Editing a nanobody against a phage-related protein

The target was a phage-related protein from Pseudomonadota, possibly a single domain of it: MPTNTLVVADVTVRQDSQGRFNLNDLHTAAGGLKKHQPSNWLRSEQAVDLIAELDIPGIPGVSRIRGRSGGTFVVKELVYAYAMWISPKFHLEVIRSYDRLATKGVAVHHTAAEDVLNDPLKYMGAILDQARELQVM

The starting binder was this nanobody, numbered sequentially rather than by an antibody scheme: EVQLVESGGGLVQAGGSLRLSCVASGINVRRGEFAWYRQPPGNERDWVATIFFSQIDYADSVKGRFTVSRDNAKNTLYLQMNSLEPEDTATYYCWDDGEDIWGQGTLVTVSS

Predicted structure:
């Protein structure tokens, strides 16, 4: 079965009971830079508009749980959007993968384009881990 | 510059209703987390309600009587207060989590 698990740098990003992902865990695992704090992104016009577009009655795209085990939990679409906001490399790969699909169909090969389409969360996790490692170098 | 301005307070008889407004400037009310607090005379400031995107939470003492809403076009948060009791007498404040900014407050007095 396809896994719905997000792992970055050996850290498993927590999910709530509805399968939404903890953005605070993702931020920490991706390097924890102050400029990438989830609260900064969530207040941006782009993120607010995207959340409003996701608004379906009974299915909140964003939820906050207070306390030590809490944080801000978001649906998978917002996980991708946040990752694109913090990683230009991931952002560009998503754009290019869409363009290839829209103009040529899916080209099956053993590289990044196939990984983006077949297992998007795993691919995203790998890119964010790679970006964090470059910051250390 | 971020500012929050409350209005709509006044004197009302027990059982009555009031709607408070919190007009924001320098920040969009669609963003982040906003809250309503109240300070009864001679007491500490108490949490009333929080709005975070589509998630709204209420203090037990006001559940079923108070409703938070927002009007994005007017950049305004509302607190609809129904079935008011003398214990609801307080200065009501809106608060923005992102900037940690408070409004100046609006006084609500509920007479018995």
């Amino acid at each position: 079965m396809p896994t719905n698990t997000l792992v970055v740098a050996d850290v498993t990003v927590r999910q709530d009971s509805q399968g939404r992902f903890n953005l605070n865990d993702l931020h920490t695992a991706a390097g924890g830079l102050k400029k990438h704090q989830p609260s900064n992104w969530l207040r941006s016009e782009q993120a607010v508009d995207l959340i409003a577009e996701l608004d379906i009655p009974g299915i909140p795209g964003v939820s906050r749980i207070r306390g030590r085990s809490g944080g801000t939990f978001v649906v998978k679409e917002l996980v991708y959007a946040y990752a694109m906001w913090i990683s230009p490399k991931f952002h560009l790969e998503v754009i290019r993968s869409y363009d290839r699909l829209a103009t040529k169909g899916v080209a099956v090969h053993h590289t990044a384009a196939e990984d983006v389409l077949n297992d998007p969360l795993k691919y995203m996790g790998a890119i964010l881990d790679q970006a964090r490692e470059l910051q250390v170098m | 510059e971020v500012q929050l301005v409350e209005s709509g307070g006044g004197l009302v008889q027990a059982g009555g209703s009031l709607r408070l407004s919190c007009v924001a400037s320098g920040i969009n009310v669609r963003r982040g987390e906003f809250a309503w607090y109240r300070q009864p005379p001679g007491n500490e400031r108490d949490w009333v309600a929080t709005i975070f995107f589509s998630q709204i939470d209420y203090a037990d003492s006001v559940k079923g009587r108070f409703t938070v809403s927002r009007d994005n076009a007017k950049n305004t948060l509302y607190l609809q207060m129904n079935s008011l009791e003398p214990e609801d007498t307080a200065t009501y404040y809106c608060w923005d989590d992102g900037e940690d900014i408070w409004g100046q407050g609006t006084l609500v007095t509920v007479s018995s």

All structures and effects on binding are a model's predictions, presumably reasonable guesses but never measured.

The first candidate carried R30->N in CDR1 with F52->Y and S54->D in CDR2. Binder R30 had rested on target V48 and formed a salt bridge with D49, F52 had packed against target V62, R64 and T72, and S54 had only grazed target P60. The predicted effect on binding was a large reduction, and the starting design remained the baseline. The variant had no reliable placement on the target. Losing the arginine's charge may have mattered, but the three edits could not be separated.

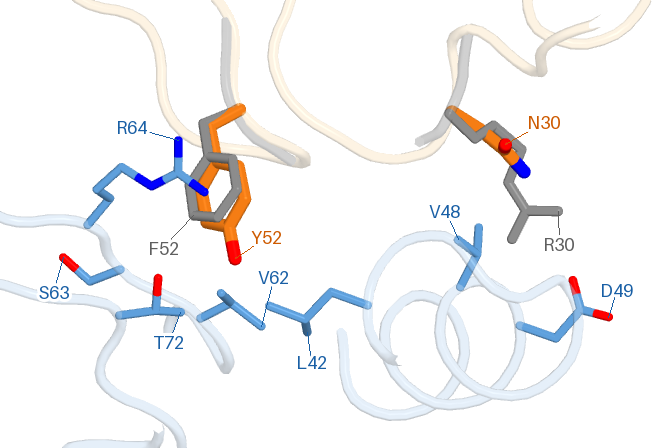
F52->Y and R30->N, laid onto the earlier design's pose near target V48, D49, V62 and R64, with old side chains gray, new ones orange and target residues blue. Throughout, dashed lines are the polar contacts of just the one model drawn; a bond that most other predictions lack is treated as absent in the text.

The second candidate combined R31->K in CDR1 with Q55->E and D57->R in CDR2. Binder R31 had hydrogen-bonded to the backbone of target R43, paired with E45 and packed on V48. Q55 had hydrogen-bonded to target S63 and the R64 backbone, while D57 had no lasting contact. Engagement with the target likely intensified, and all three edits entered the baseline. K31 kept the arginine's contacts, E55 kept the hydrogen bonds and added packing on P60 and S63, and R57 bonded to S63 and the R64 backbone. Elsewhere, binder F53 reached target V48, and binder D97 gained salt bridges to R64 and R66. A longer side chain at 57 plausibly helped by reaching the target's strand, though this candidate alone could not assign credit.

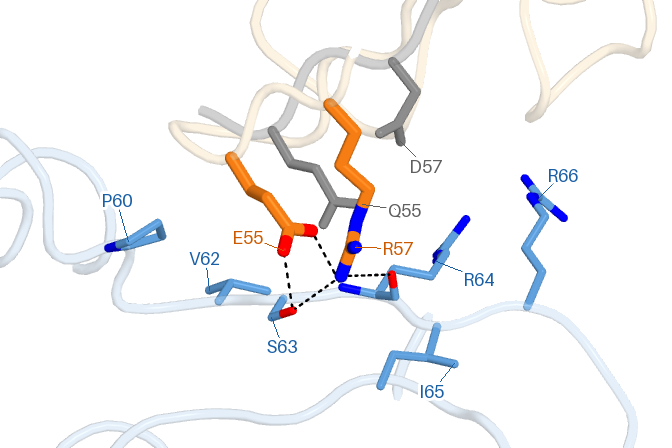
Q55->E and D57->R beside target P60, S63 and R64.

The third candidate was F52->E, replacing a ring that lay across target V62, S63, R64 and T72. Against the baseline, the edit was predicted to leave a far poorer binder. No convincing bound arrangement emerged. Although glutamate could in principle pair with R64, this patch probably needed a broad nonpolar face, and burying a charge there would be costly.

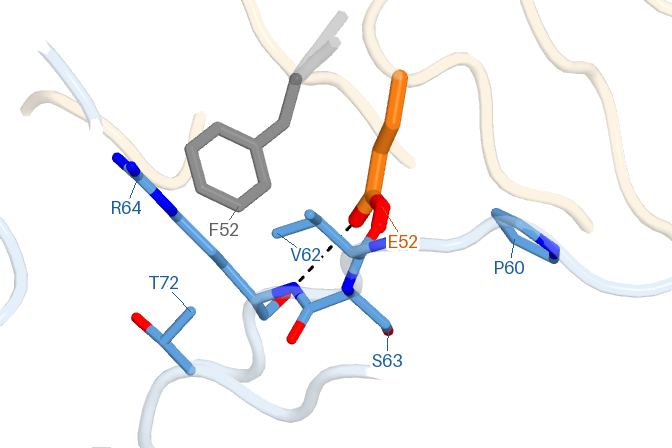
F52->E with target V62, S63, R64 and T72.

The fourth candidate made F52->Y, E55->L and, in CDR3, D97->E. Binder F52 had covered the V62 patch, E55 had packed on target P60 and S63 and hydrogen-bonded to S63 and R64, and D97 had paired with target R64 and R66. The variant probably bound much less strongly. Its position on the target was uncertain. Leucine cannot make side-chain hydrogen bonds, tyrosine adds a hydroxyl, and glutamate moves a charge outward, so any of them could have contributed.

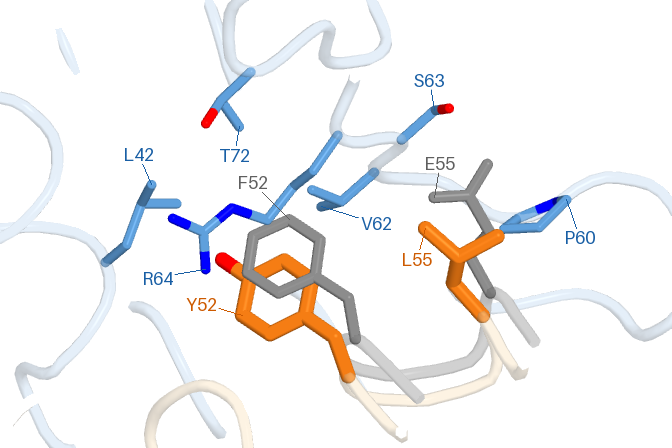
F52->Y and E55->L near target P60, V62, S63 and R64.

The fifth candidate carried R30->Y, F53->L and R57->E. In the baseline, binder R30 bridged to target E45 and D49 over V48, F53 packed on target V48, I51 and V62, and R57 bonded to target S63 and R64. The binder bearing these edits was expected to engage far less tightly. The prediction settled on no dependable pose. Two arginines and a hydrophobic anchor had changed together, so the loss may have had several sources.

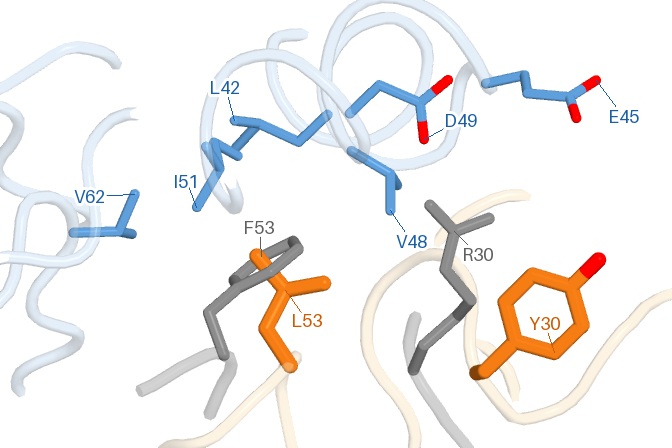
F53->L and R30->Y near target E45, V48, D49, I51 and V62.

The sixth candidate was R30->I, R57->N and D97->N. Binder R30 had paired with the target's acids E45 and D49, R57 had bonded to its strand at S63 and R64, and D97 had paired with its R64 and R66. The computed effect on binding was a steep reduction. Again the binder could not be placed with confidence. Each edit neutralized a charged contact residue, which suggested that these charges mattered as a group.

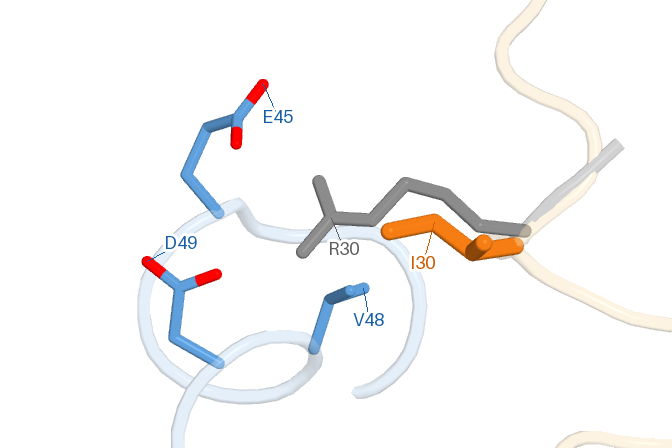
R30->I beside target E45, V48 and D49.

The seventh candidate was R30->H alone, at the arginine that spanned target E45, V48 and D49. Engagement likely faded sharply. Histidine only brushed V48 and formed neither salt bridge. Being shorter and mostly uncharged at neutral pH, it was presumably a poor partner for the acidic face of this helix.

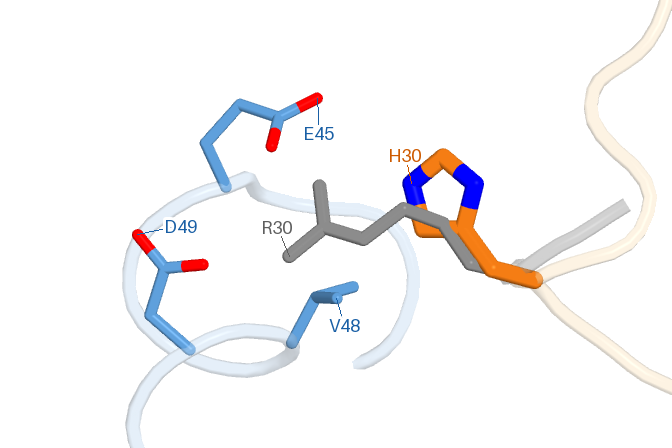
R30->H facing target E45, V48 and D49.

The eighth candidate, R30->K, changed the same arginine, with its links to target E45, V48 and D49. It was predicted to give a poorer binder than the baseline. Lysine kept E45 and V48 but lost D49. The loss was milder than with histidine, suggesting that length and positive charge did part of the job, while arginine's broad guanidinium group was better able to serve both acids.

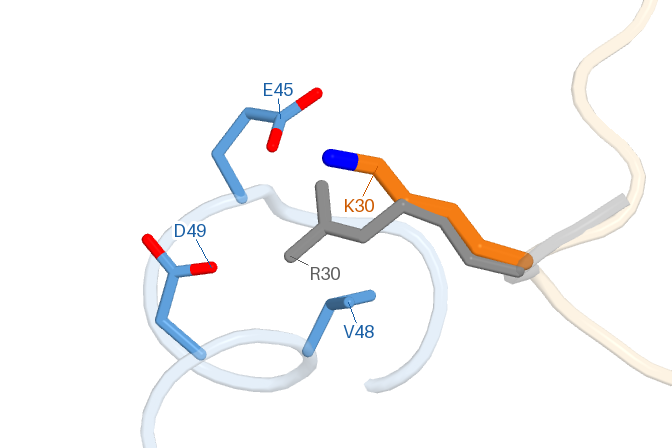
R30->K with target E45, V48 and D49.

The ninth candidate was F52->V, at the ring covering target V62, S63, R64 and T72. The variant probably bound far less strongly. It lacked a trustworthy pose. Since valine is nonpolar and still fared badly, as glutamate had, the size and flat shape of phenylalanine seemed to matter along with its hydrophobicity.

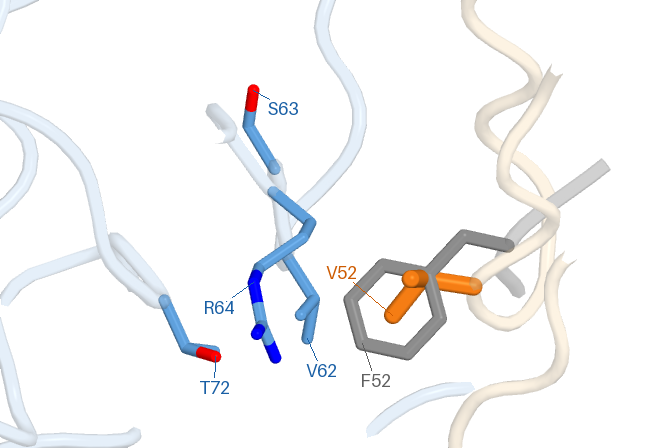
F52->V next to target V62, S63, R64 and T72.

The tenth candidate was K31->P. The binder's lysine had bonded to the backbone of target R43, paired with E45 and packed on V48. The binder bearing proline was modelled as engaging less tightly. P31 made only glancing contact with L42, R43 and V48, while binder R30 lost E45 and binder F53 lost V48. Proline lacks the reach and charge of lysine or arginine, and its rigid backbone may also have shifted its neighbors.

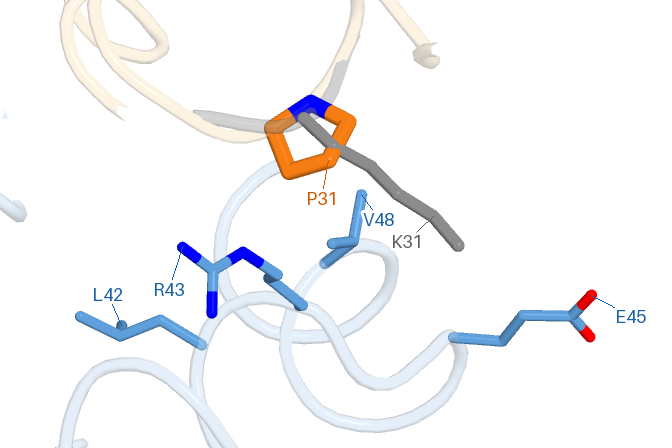
K31->P near target L42, R43, E45 and V48.

The eleventh candidate, R57->D, restored the starting residue in place of an arginine that bonded to target S63 and the R64 backbone. The predicted effect was a large reduction in binding. Aspartate made no persistent contact, and binder D97 lost its bridge to target R66. This isolated one edit from the second candidate and showed that the baseline depended on R57, probably because a long hydrogen-bond donor could reach the strand and a short acid could not.

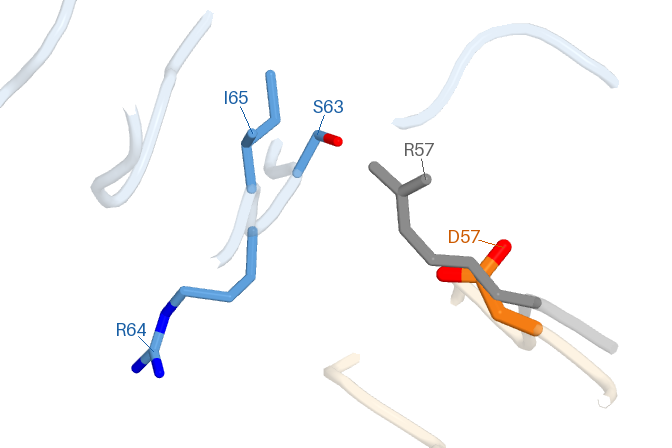
R57->D beside target S63, R64 and I65.

The twelfth candidate was S54->W, at a binder serine that hydrogen-bonded to target D55. Engagement likely weakened. Tryptophan packed against target I51, A52 and D55, but the hydrogen bond disappeared and binder F53 came away from target V48 and V62. The bulky ring seemed to win its contacts by displacing a more useful neighbor.

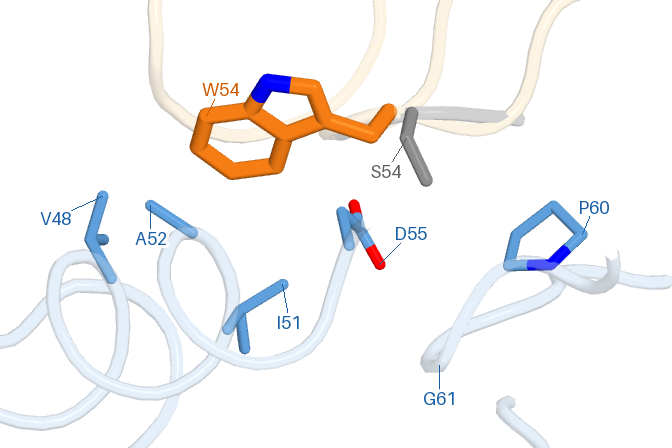
S54->W among target V48, I51, A52 and D55.

The thirteenth candidate was N28->D, at a CDR1 position with no regular target contact. The edit was predicted to make a better binder, and it joined the baseline. D28 sat near target E45, a like charge that would ordinarily repel it, and binder K31 gained packing on target R43. The aspartate's own contacts did not explain the gain, although an indirect effect on the loop was possible.

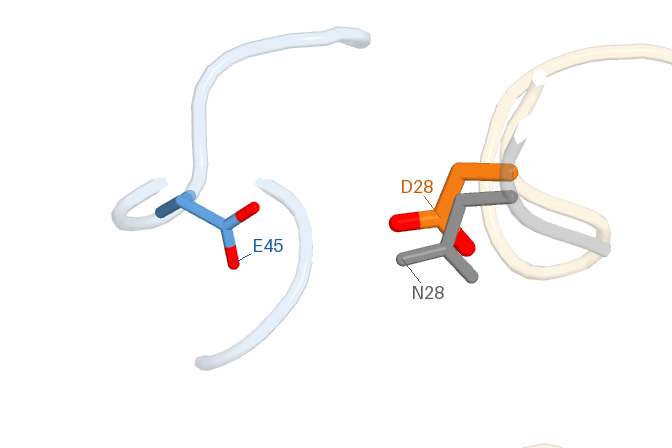
N28->D near target E45.

The fourteenth candidate was G98->D in CDR3, where the glycine had scarcely met target R43. The variant probably bound about as strongly as the baseline, and the edit was not kept. D98 formed a salt bridge with R43, but binder R30 lost its bridge to target D49. The gain and loss may have cancelled, a reminder to judge a new contact along with the rest of the interface.

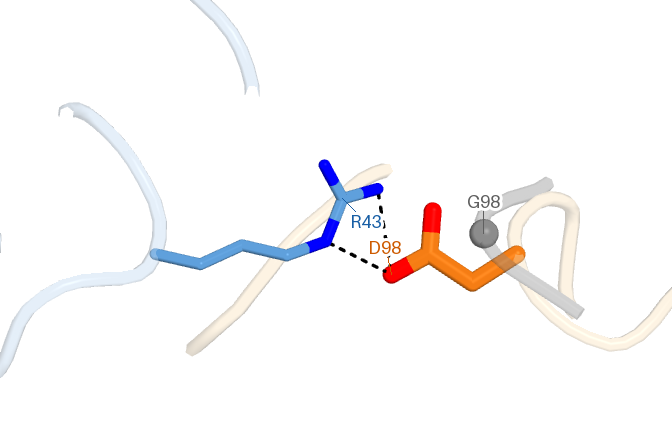
G98->D beside target R43.

The fifteenth candidate was K31->L. By then the binder's lysine packed on target R43 and V48, besides bonding to the R43 backbone and pairing with E45. The binder bearing leucine was predicted to engage much less tightly. Only the packing on R43 remained. Together with proline, this suggested that position 31 needed a long chain with a positive tip, though the contacts did not show why leucine fared worse than proline.

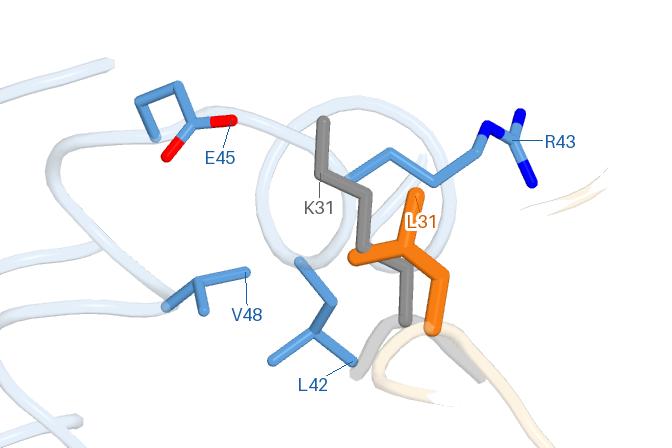
K31->L with target L42, R43, E45 and V48.

The sixteenth candidate was F53->Y, at a binder ring then packed against target L42, I51 and V62. The computed effect on binding was an improvement, and the edit was carried forward. Tyrosine still packed on L42 and I51 and, although it gave up V62, added a hydrogen bond to the L42 backbone. Binder K31 gained a bond from its own backbone to target R43, and binder E33 gained packing on target R64. The hydroxyl probably paid off because it found a polar partner at the edge of a hydrophobic patch.

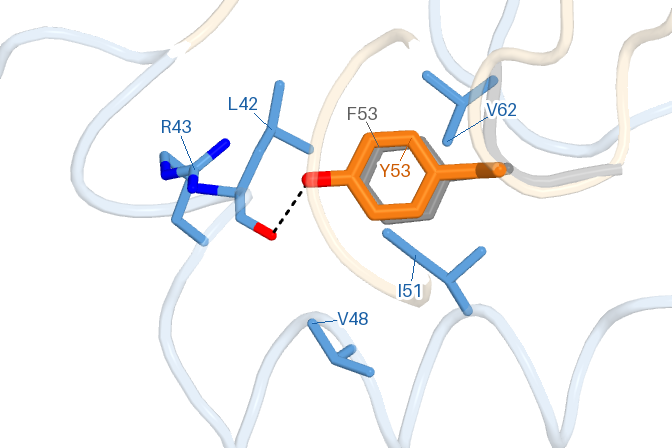
F53->Y among target L42, R43, V48, I51 and V62.

The seventeenth candidate was S54->A, at the binder serine that both hydrogen-bonded to and packed on target D55. Engagement likely remained about steady, and the baseline kept its serine. Alanine only skimmed target D55 and P60. Read alongside tryptophan, this implied that small size mattered more here than the hydrogen bond.

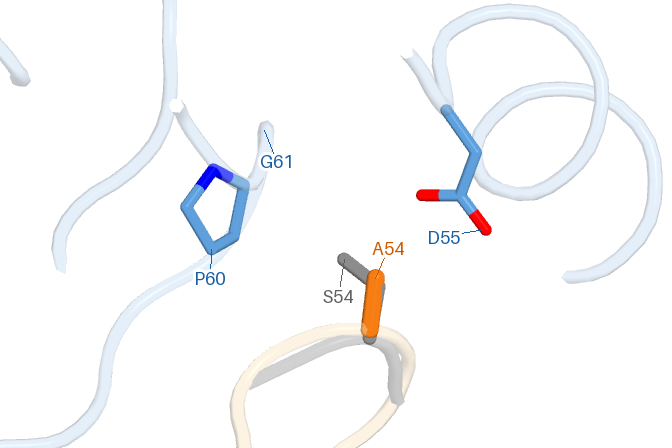
S54->A near target D55, P60 and G61.

The best design was the sixteenth candidate, carrying N28->D, R31->K, F53->Y, Q55->E and D57->R. It was predicted to bind far better than the start, with moderate confidence in its modelled interface. Its sequence was: EVQLVESGGGLVQAGGSLRLSCVASGIDVRKGEFAWYRQPPGNERDWVATIFYSEIRYADSVKGRFTVSRDNAKNTLYLQMNSLEPEDTATYYCWDDGEDIWGQGTLVTVSS

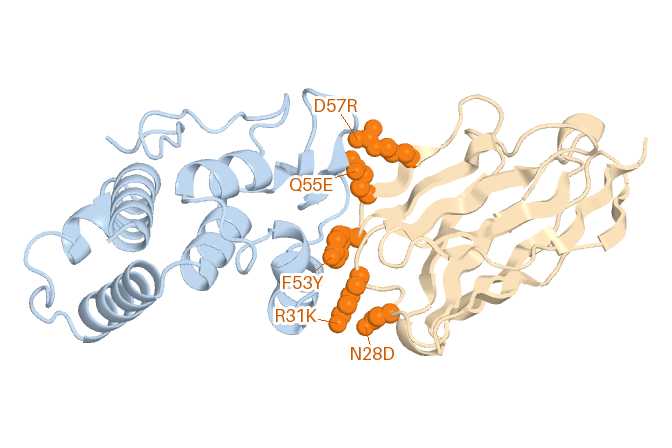
The whole final complex, with the target pale blue, the binder pale orange and side chains that differ from the start as orange spheres.

On the target's helical side, the predictions favored long, positive binder residues: arginine at 30 for target E45, V48 and D49, and lysine at 31 for target R43, E45 and V48, where arginine had made similar contacts. Aspartate at 28 was also favored, for unclear reasons. In the middle they favored aromatic rings, with phenylalanine at 52 over target V62 to R64 and T72, and tyrosine at 53 against target L42 and I51, next to a small residue at 54. Along the target's strand they favored arginine at 57 for hydrogen bonding. Binder E55 also bonded there, while binder E33 paired with target R64 and R66, and binder D97 with R64, though none of these acids was tested alone. The changes the predictions argued against were removing the positive charge at 30, 31 or 57, putting a small or acidic residue at 52, and adding bulk at 54.